This binder covers a mostly positively charged patch on a 14.7 kDa archaeal ribonuclease H-like protein, where a loop runs beside helical surface. The binder is a nanobody with three binding loops, CDR1 to CDR3, numbered sequentially along its chain rather than by an antibody scheme. Nothing here was made or tested: structures and binding outcomes alike are computed.

Target: MLNVHIDGASRGNPGLSAIGIIIMKDDKVIKEHGEFIGVKTNNQAEYEALRRALEICSDLDREVNILSDSELLINQRNLKYRIRSQELKILSRQIAALEKNYDKITYKHVPRSKNRRADYLANKALDEYQRSNQFEYIDPN

Starting binder: QVQLQESGGGLVQAGGSLRLSCAASGSISDNYIGTWYRQAPGKQREWVATMLDDGDPEYASSVEGRFTLSRDNAKNTVYLQMNSLKPEDTAVYYCNLRTLGTQYWGQGTQVTVSS

Backbone model:
Amino acid sequence: MLNVHIDGASRGNPGLSAIGIIIMKDDKVIKEHGEFIGVKTNNQAEYEALRRALEICSDLDREVNILSDSELLINQRNLKYRIRSQELKILSRQIAALEKNYDKITYKHVPRSKNRRADYLANKALDEYQRSNQFEYIDPN
Amino acid sequence: QVQLQESGGGLVQAGGSLRLSCAASGSISDNYIGTWYRQAPGKQREWVATMLDDGDPEYASSVEGRFTLSRDNAKNTVYLQMNSLKPEDTAVYYCNLRTLGTQYWGQGTQVTVSS
């Protein structure tokens, strides 16, 4: 079973956004992923982090425990809260399609203090994007 | 405490139809995802169809156009109508219901399609 920490970071809501993903097995980090994802809201970035984590993990294990400091994400994936936003519904459908490939998925909320590594990877990806594009302030994307 | 009861399996000739039911006993939220899986002997469990939490169905390509999901929330029941059955559809069919951070599994119902 994998233990996967995810975080979405956004500089503005919406704003430049990135995701951070830490994949662990037997208390060892086996993969780290940071990725710039364009302009997103805070909640969109959290959902994108989940979607990408499930894509990556599908080749690694059929059992995954997702850890996030986003109460909204965790409660919506556990069906304790409904999803009202049409944009989040689209992401939720993509996530549901990926969930079918797993034998077991659990969604657990963790305090922000226990999610700092994923947060670091997301912010590192943002910093790298912004540094590489300093003289091209307006990205054509 | 929620328990799932599957029913409607059996033996049918190729081209025939069956309707599977998955009834939940006990108190459940009406915010749930209902999924049918199937497993033939010696094979991995295969996704068949999902009733998403907004009520929209999705189907595996192997069954699309032949199988139809529906639900009756007053009875806490999800239905799988299976038409134009093929011998390749022979499997134990399992219902899964996911709600409130918990998953529930039925015991399975056998579907056998003879040529």

At the start, the binder's CDR1 and CDR3 meet the target between R77 and R82. Acidic CDR2 side chains pair with target R93 and K100, and framework W47 also rests against K100. Each trial mutates the working design, the best binder so far.

## Trial 1: Y32E/D54Y

What does Y32E/D54Y do to recognition of the target? Predicted recognition suffers, and no reliable pose emerges. Binder Y32 in CDR1 only grazes target L79, but D54 in CDR2 forms a salt bridge with target R93. Tyrosine cannot supply that negative charge, a plausible cost, though either mutation could be responsible.

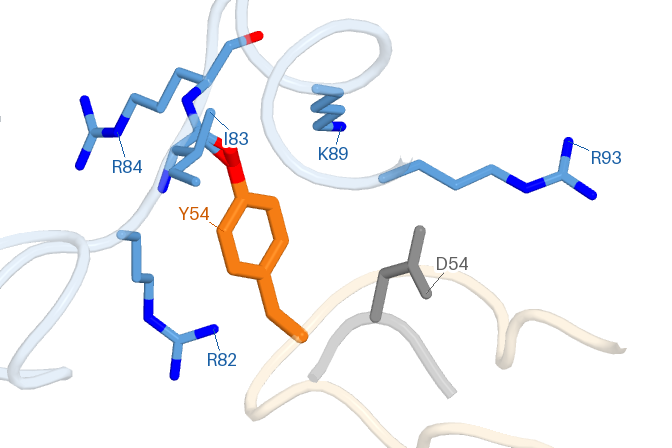
D54Y near target K89 and R93, with the old side chain gray, the new one orange and target residues blue, as in all close-ups. Here and below, any dashes link polar atoms that lie close in one sampled model; the discussion ignores those that don't recur across predictions.

## Trial 2: D53R/D56Y/R98E/T99S

Does D53R/D56Y/R98E/T99S bind better or worse than the working design? Worse, by prediction, with no dependable placement. CDR2 loses the D56 salt bridge to target R93. In CDR3, R98 bonds to the backbone of target R77 and pairs with target E99, so reversing its charge could set acid against acid.

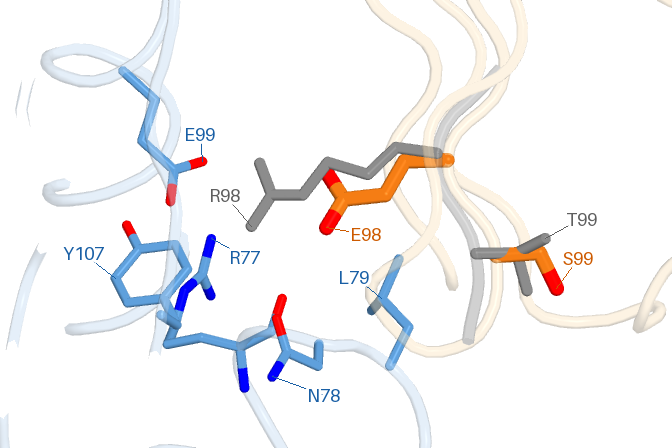
R98E/T99S overlaid on the earlier pose, near target R77, N78 and E99.

## Trial 3: D53L/D54N

Would D53L/D54N make binding stronger? No, it is expected to weaken, and the pose becomes uncertain. Leucine looks a reasonable partner for target L79, which D53 touches. But asparagine keeps D54's shape without its charge, and together the mutations may leave CDR2 less attractive to target R93.

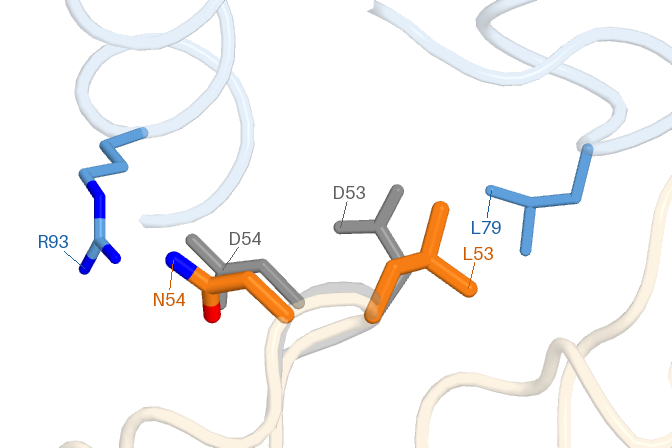
D53L/D54N overlaid on the earlier pose, near target L79 and R93.

## Trial 4: D53E/E58W

What follows from D53E/E58W for target engagement? Stronger engagement is predicted. Binder E53 stays against target L79, while position 58 trades a salt bridge with target K100 for packing against R93, A96 and A97. Small alanines leave room on a helix for a broad ring, which may explain the gain, though neither mutation is tried alone. Both enter the working design.

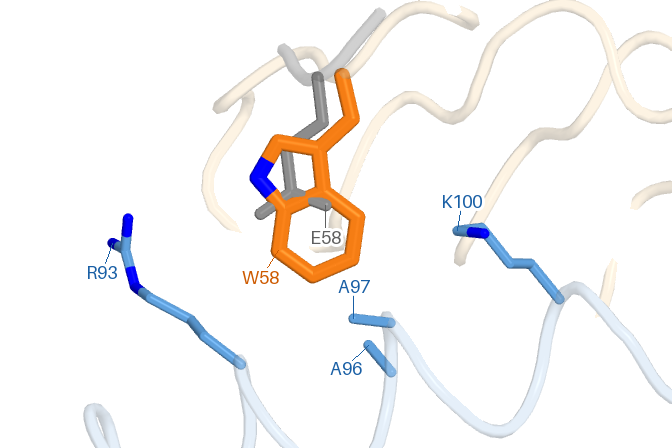
E58W beside target R93, A96, A97 and K100.

## Trial 5: N31L/D54E

Is N31L/D54E worse at binding than the working design? Yes, far worse in the model, with no clear pose. Leucine cannot make the side-chain hydrogen bond that N31 in CDR1 offers the target's L79 backbone. Glutamate keeps D54's charge but reaches farther, possibly misaligning the pairing with target R93.

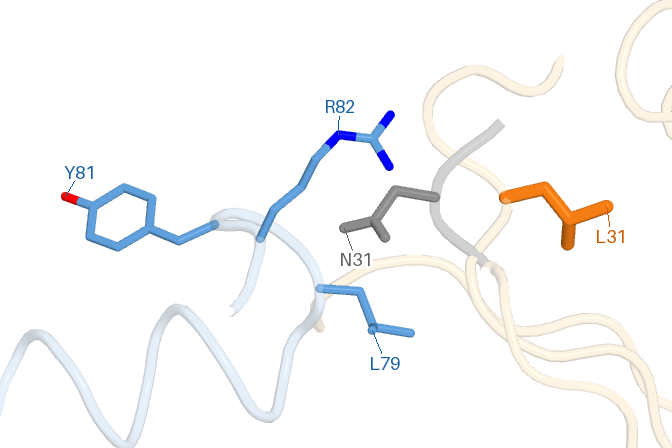
N31L overlaid on the earlier pose, near target L79, Y81 and R82.

## Trial 6: D30S/N31T/L100M/G101S

How does D30S/N31T/L100M/G101S affect recognition? Computed recognition suffers badly, and the binder finds no convincing position. Serine removes D30's salt bridge with target R82. In CDR3, L100 and G101 form backbone hydrogen bonds with target N78, an arrangement that may need glycine's flexibility.

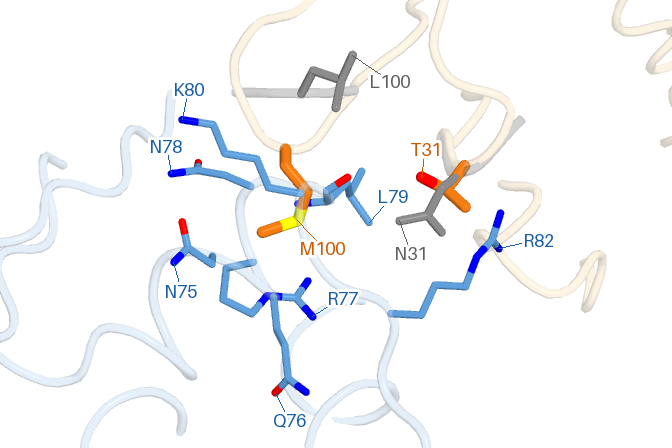
L100M and N31T overlaid on the earlier pose, near target N78, L79, K80 and R82.

## Trial 7: L52F/T99Q

Does L52F/T99Q leave binding better or worse? Much worse, the prediction says. In CDR2, F52 keeps leucine's contact with target R93 and adds A96, while binder Q99 skims target N78 and L79 as threonine did. Binder E53 slips off L79, but these small shifts hardly explain so large a drop.

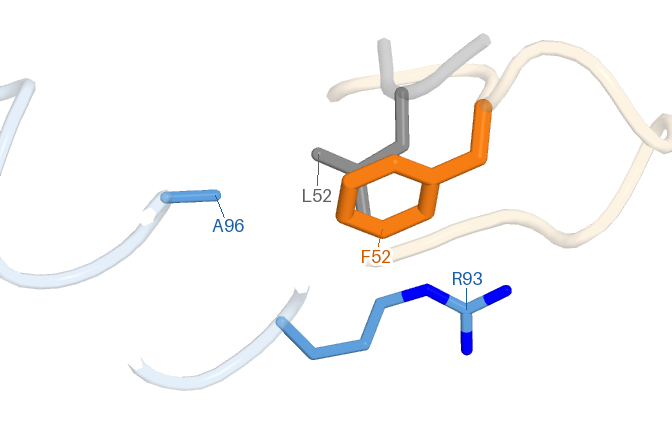
L52F beside target R93 and A96.

## Trial 8: L52F/D54E

If the binder carried L52F/D54E, would it hold more tightly? No, predicted binding weakens sharply, leaving no trustworthy pose. Both original side chains meet target R93, L52 by packing and D54 by charge. Enlarging them together may crowd that arginine.

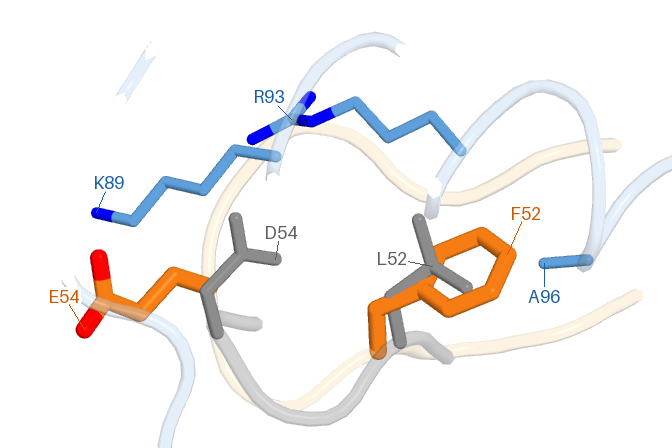
L52F/D54E overlaid on the earlier pose, near target K89, R93 and A96.

## Trial 9: E53L/D56K

What should E53L/D56K do to engagement? Modelled engagement is far weaker, with no settled pose. Binder E53 lies against target L79, and D56 both packs and pairs with target R93. The mutations strip acids from CDR2 and add a lysine that would probably repel that arginine.

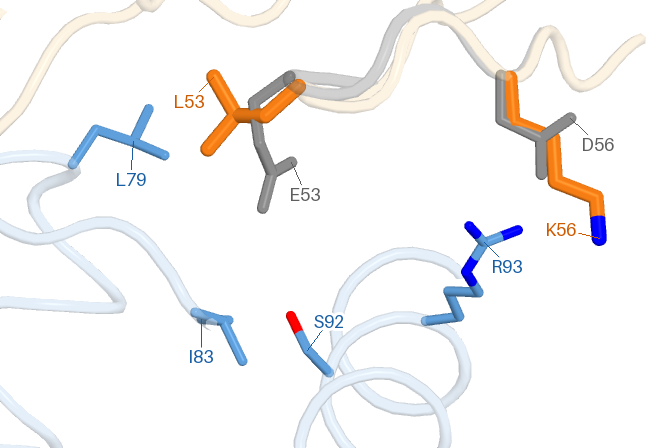
E53L/D56K overlaid on the earlier pose, near target L79 and R93.

## Trial 10: D30N/I33V/L52I/T99D

Is D30N/I33V/L52I/T99D a poorer binder than the working design? Yes, it is predicted to be much poorer, and cannot be placed reliably. Asparagine cancels the charge D30 offers target R82, valine shortens I33 where it meets target L79, and isoleucine reshapes the contact with target R93. Individually modest changes may add up.

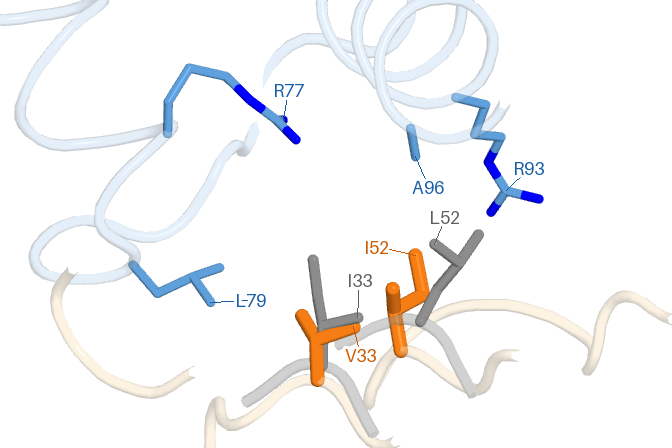
L52I and I33V overlaid on the earlier pose, near target L79, R93 and A96.

## Trial 11: L52Y/W58E/T99Q/T102Q

What happens to recognition with L52Y/W58E/T99Q/T102Q? It falls steeply in the model, and the pose is unresolved. Restoring glutamate at binder position 58 removes the ring covering target R93, A96 and A97. That fits a useful role for tryptophan, although the other mutations prevent a clean comparison.

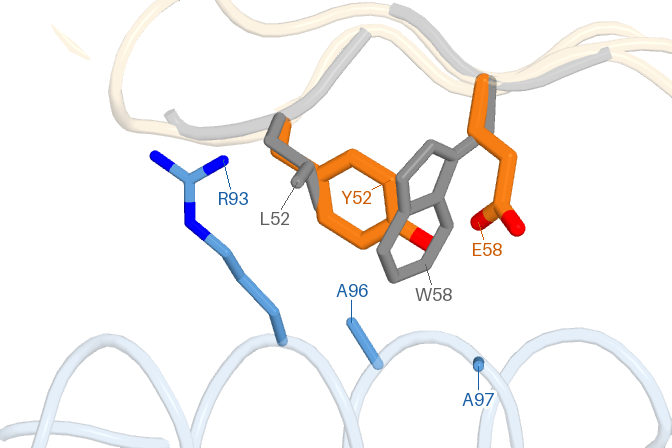
W58E and L52Y overlaid on the earlier pose, near target R93, A96 and A97.

## Trial 12: N31L/Y32W/G34M/T99Q

Is binding better or worse with N31L/Y32W/G34M/T99Q? Better, by prediction. Binder L31 gives up the hydrogen bond to target L79 but still packs against L79 and R82, and W58 gains contact with target K100. W32 and Q99 only brush the target, and M34 makes no lasting contact, so any help from them may come through loop shape.

All four join the working design. N31L and T99Q each appeared in losing variants, so their effects may depend on the accompanying mutations.

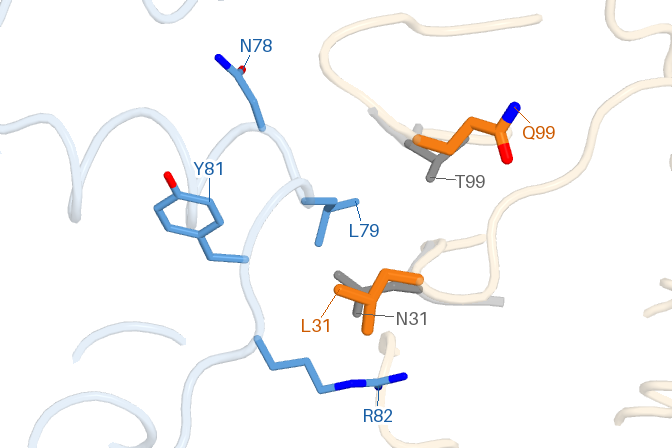
N31L and T99Q beside target N78, L79, Y81 and R82.

## Trial 13: R98K/L100A

Would R98K/L100A strengthen binding? No, it is expected to weaken greatly. Binder A100 keeps the backbone bond to target N78, but K98 merely rests against target L79, losing arginine's links to the R77 backbone and target E99. Arginine's forked tip may bridge partners that lysine cannot. Framework R45 also loses its salt bridge to target D103.

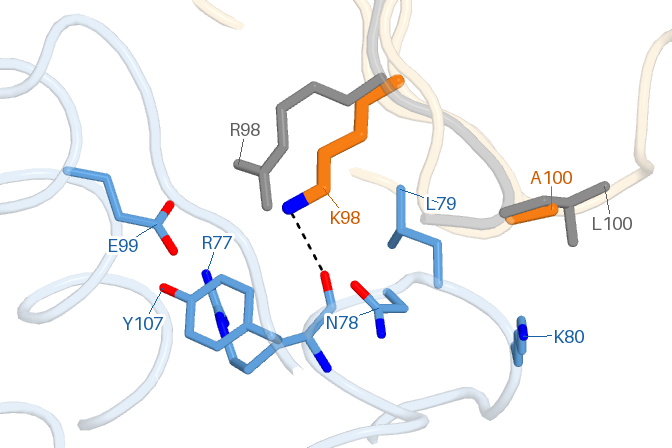
R98K/L100A beside target R77, N78, L79 and E99.

## Trial 14: L52F/T102E

What does L52F/T102E mean for engagement? The model expects it to strengthen. Binder F52 again spans target R93 and A96, while E102 in CDR3 has no steady partner, and the R45 bridge to target D103 disappears. The ring made the same contacts in trial 7, so they alone cannot explain the gain. E102 might help by complementing the patch's positive charge from a distance. The working design takes both mutations.

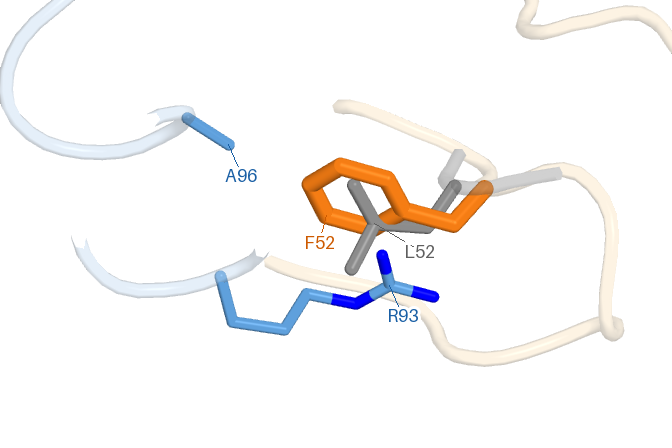
L52F against target R93 and A96.

## Trial 15: L31I/I33L/L100F/G101S

Does L31I/I33L/L100F/G101S bind worse than the working design? Yes, predicted binding is weaker. Binder I31 preserves packing on target L79, Y81 and R82, and D30 gains a backbone hydrogen bond to R82. However, L33 pulls away from L79, F100 loses contact with target K80, and S101 loses the backbone bond to target N78. A looser fit along this stretch seems the likely cost.

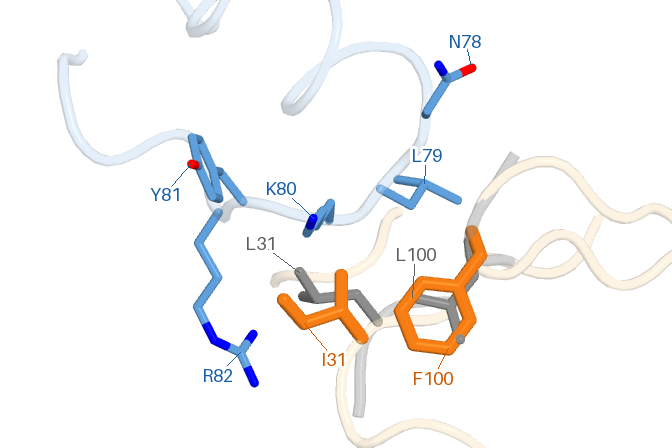
L31I and L100F beside target N78, L79, K80, Y81 and R82.

## Trial 16: W32Y/D54E

How does recognition respond to W32Y/D54E? It suffers in the prediction. Binder Y32 grazes target L79 just as tryptophan did. The longer E54 shifts its salt bridge from target R93 to K89, and binder D56 loses its R93 bridge too. Both make backbone hydrogen bonds with R93 instead, apparently an inadequate exchange.

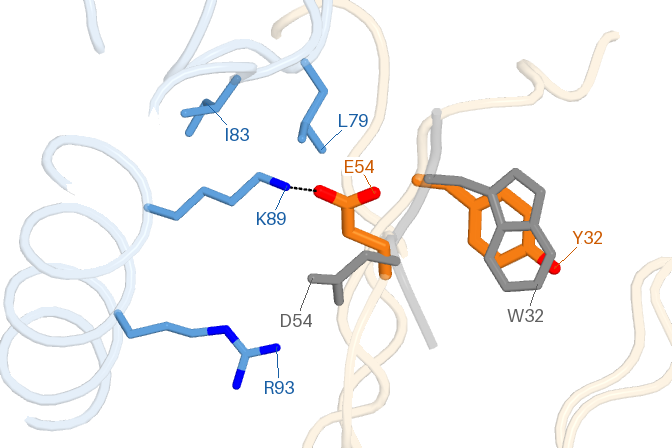
D54E and W32Y beside target L79, K89 and R93.

## Trial 17: W32L/D54S

Does W32L/D54S bind better or worse? Far worse, as modelled, with no credible pose. Serine cannot replace D54's salt bridge to target R93, and the smaller L32 may support CDR1 less well. Every variant that replaces D54 fares worse, although none changes it alone.

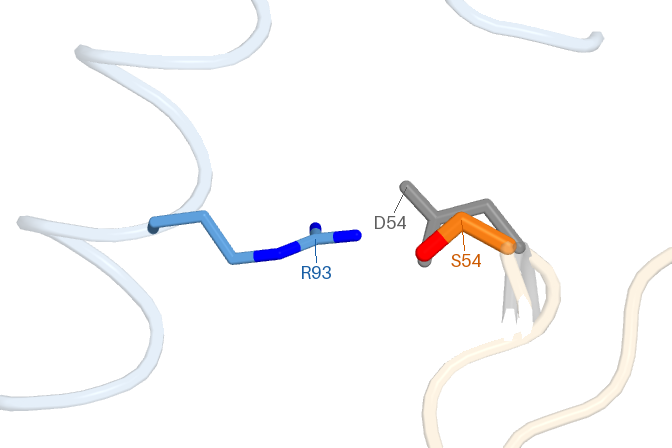
D54S overlaid on the earlier pose, near target R93.

## What this target wants

The best design overall comes from trial 14 and carries N31L/Y32W/G34M/L52F/D53E/E58W/T99Q/T102E. Its predicted binding is far better than the starting binder's, with moderate confidence in the interface.

Final binder: QVQLQESGGGLVQAGGSLRLSCAASGSISDLWIMTWYRQAPGKQREWVATMFEDGDPWYASSVEGRFTLSRDNAKNTVYLQMNSLKPEDTAVYYCNLRQLGEQYWGQGTQVTVSS

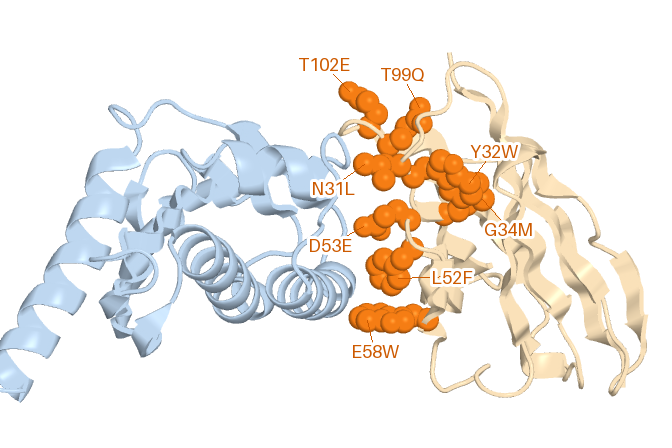
The final complex, with the target pale blue, the binder pale orange and side chains that differ from the start as orange spheres.

The predictions favor surrounding target R93 with acids: binder E53, D54 and D56 all pair with it in the final model, and position 54 appears to need the short reach of aspartate. Beside them, aromatic W58 and, in the right combination, F52 cover the helix around target A96, while W47 rests on target K100.

Along the target's loop, the predictions favor hydrophobic L31 and I33 against L79. In CDR3, they favor R98 linking the target's R77 backbone and E99, with L100 and G101 holding target N78 backbone to backbone.

Since mutations always come in groups, single-position preferences remain inferences. The changes the predictions discourage are neutralizing or reversing the acids around target R93, lengthening binder D54, and replacing binder R98 or G101.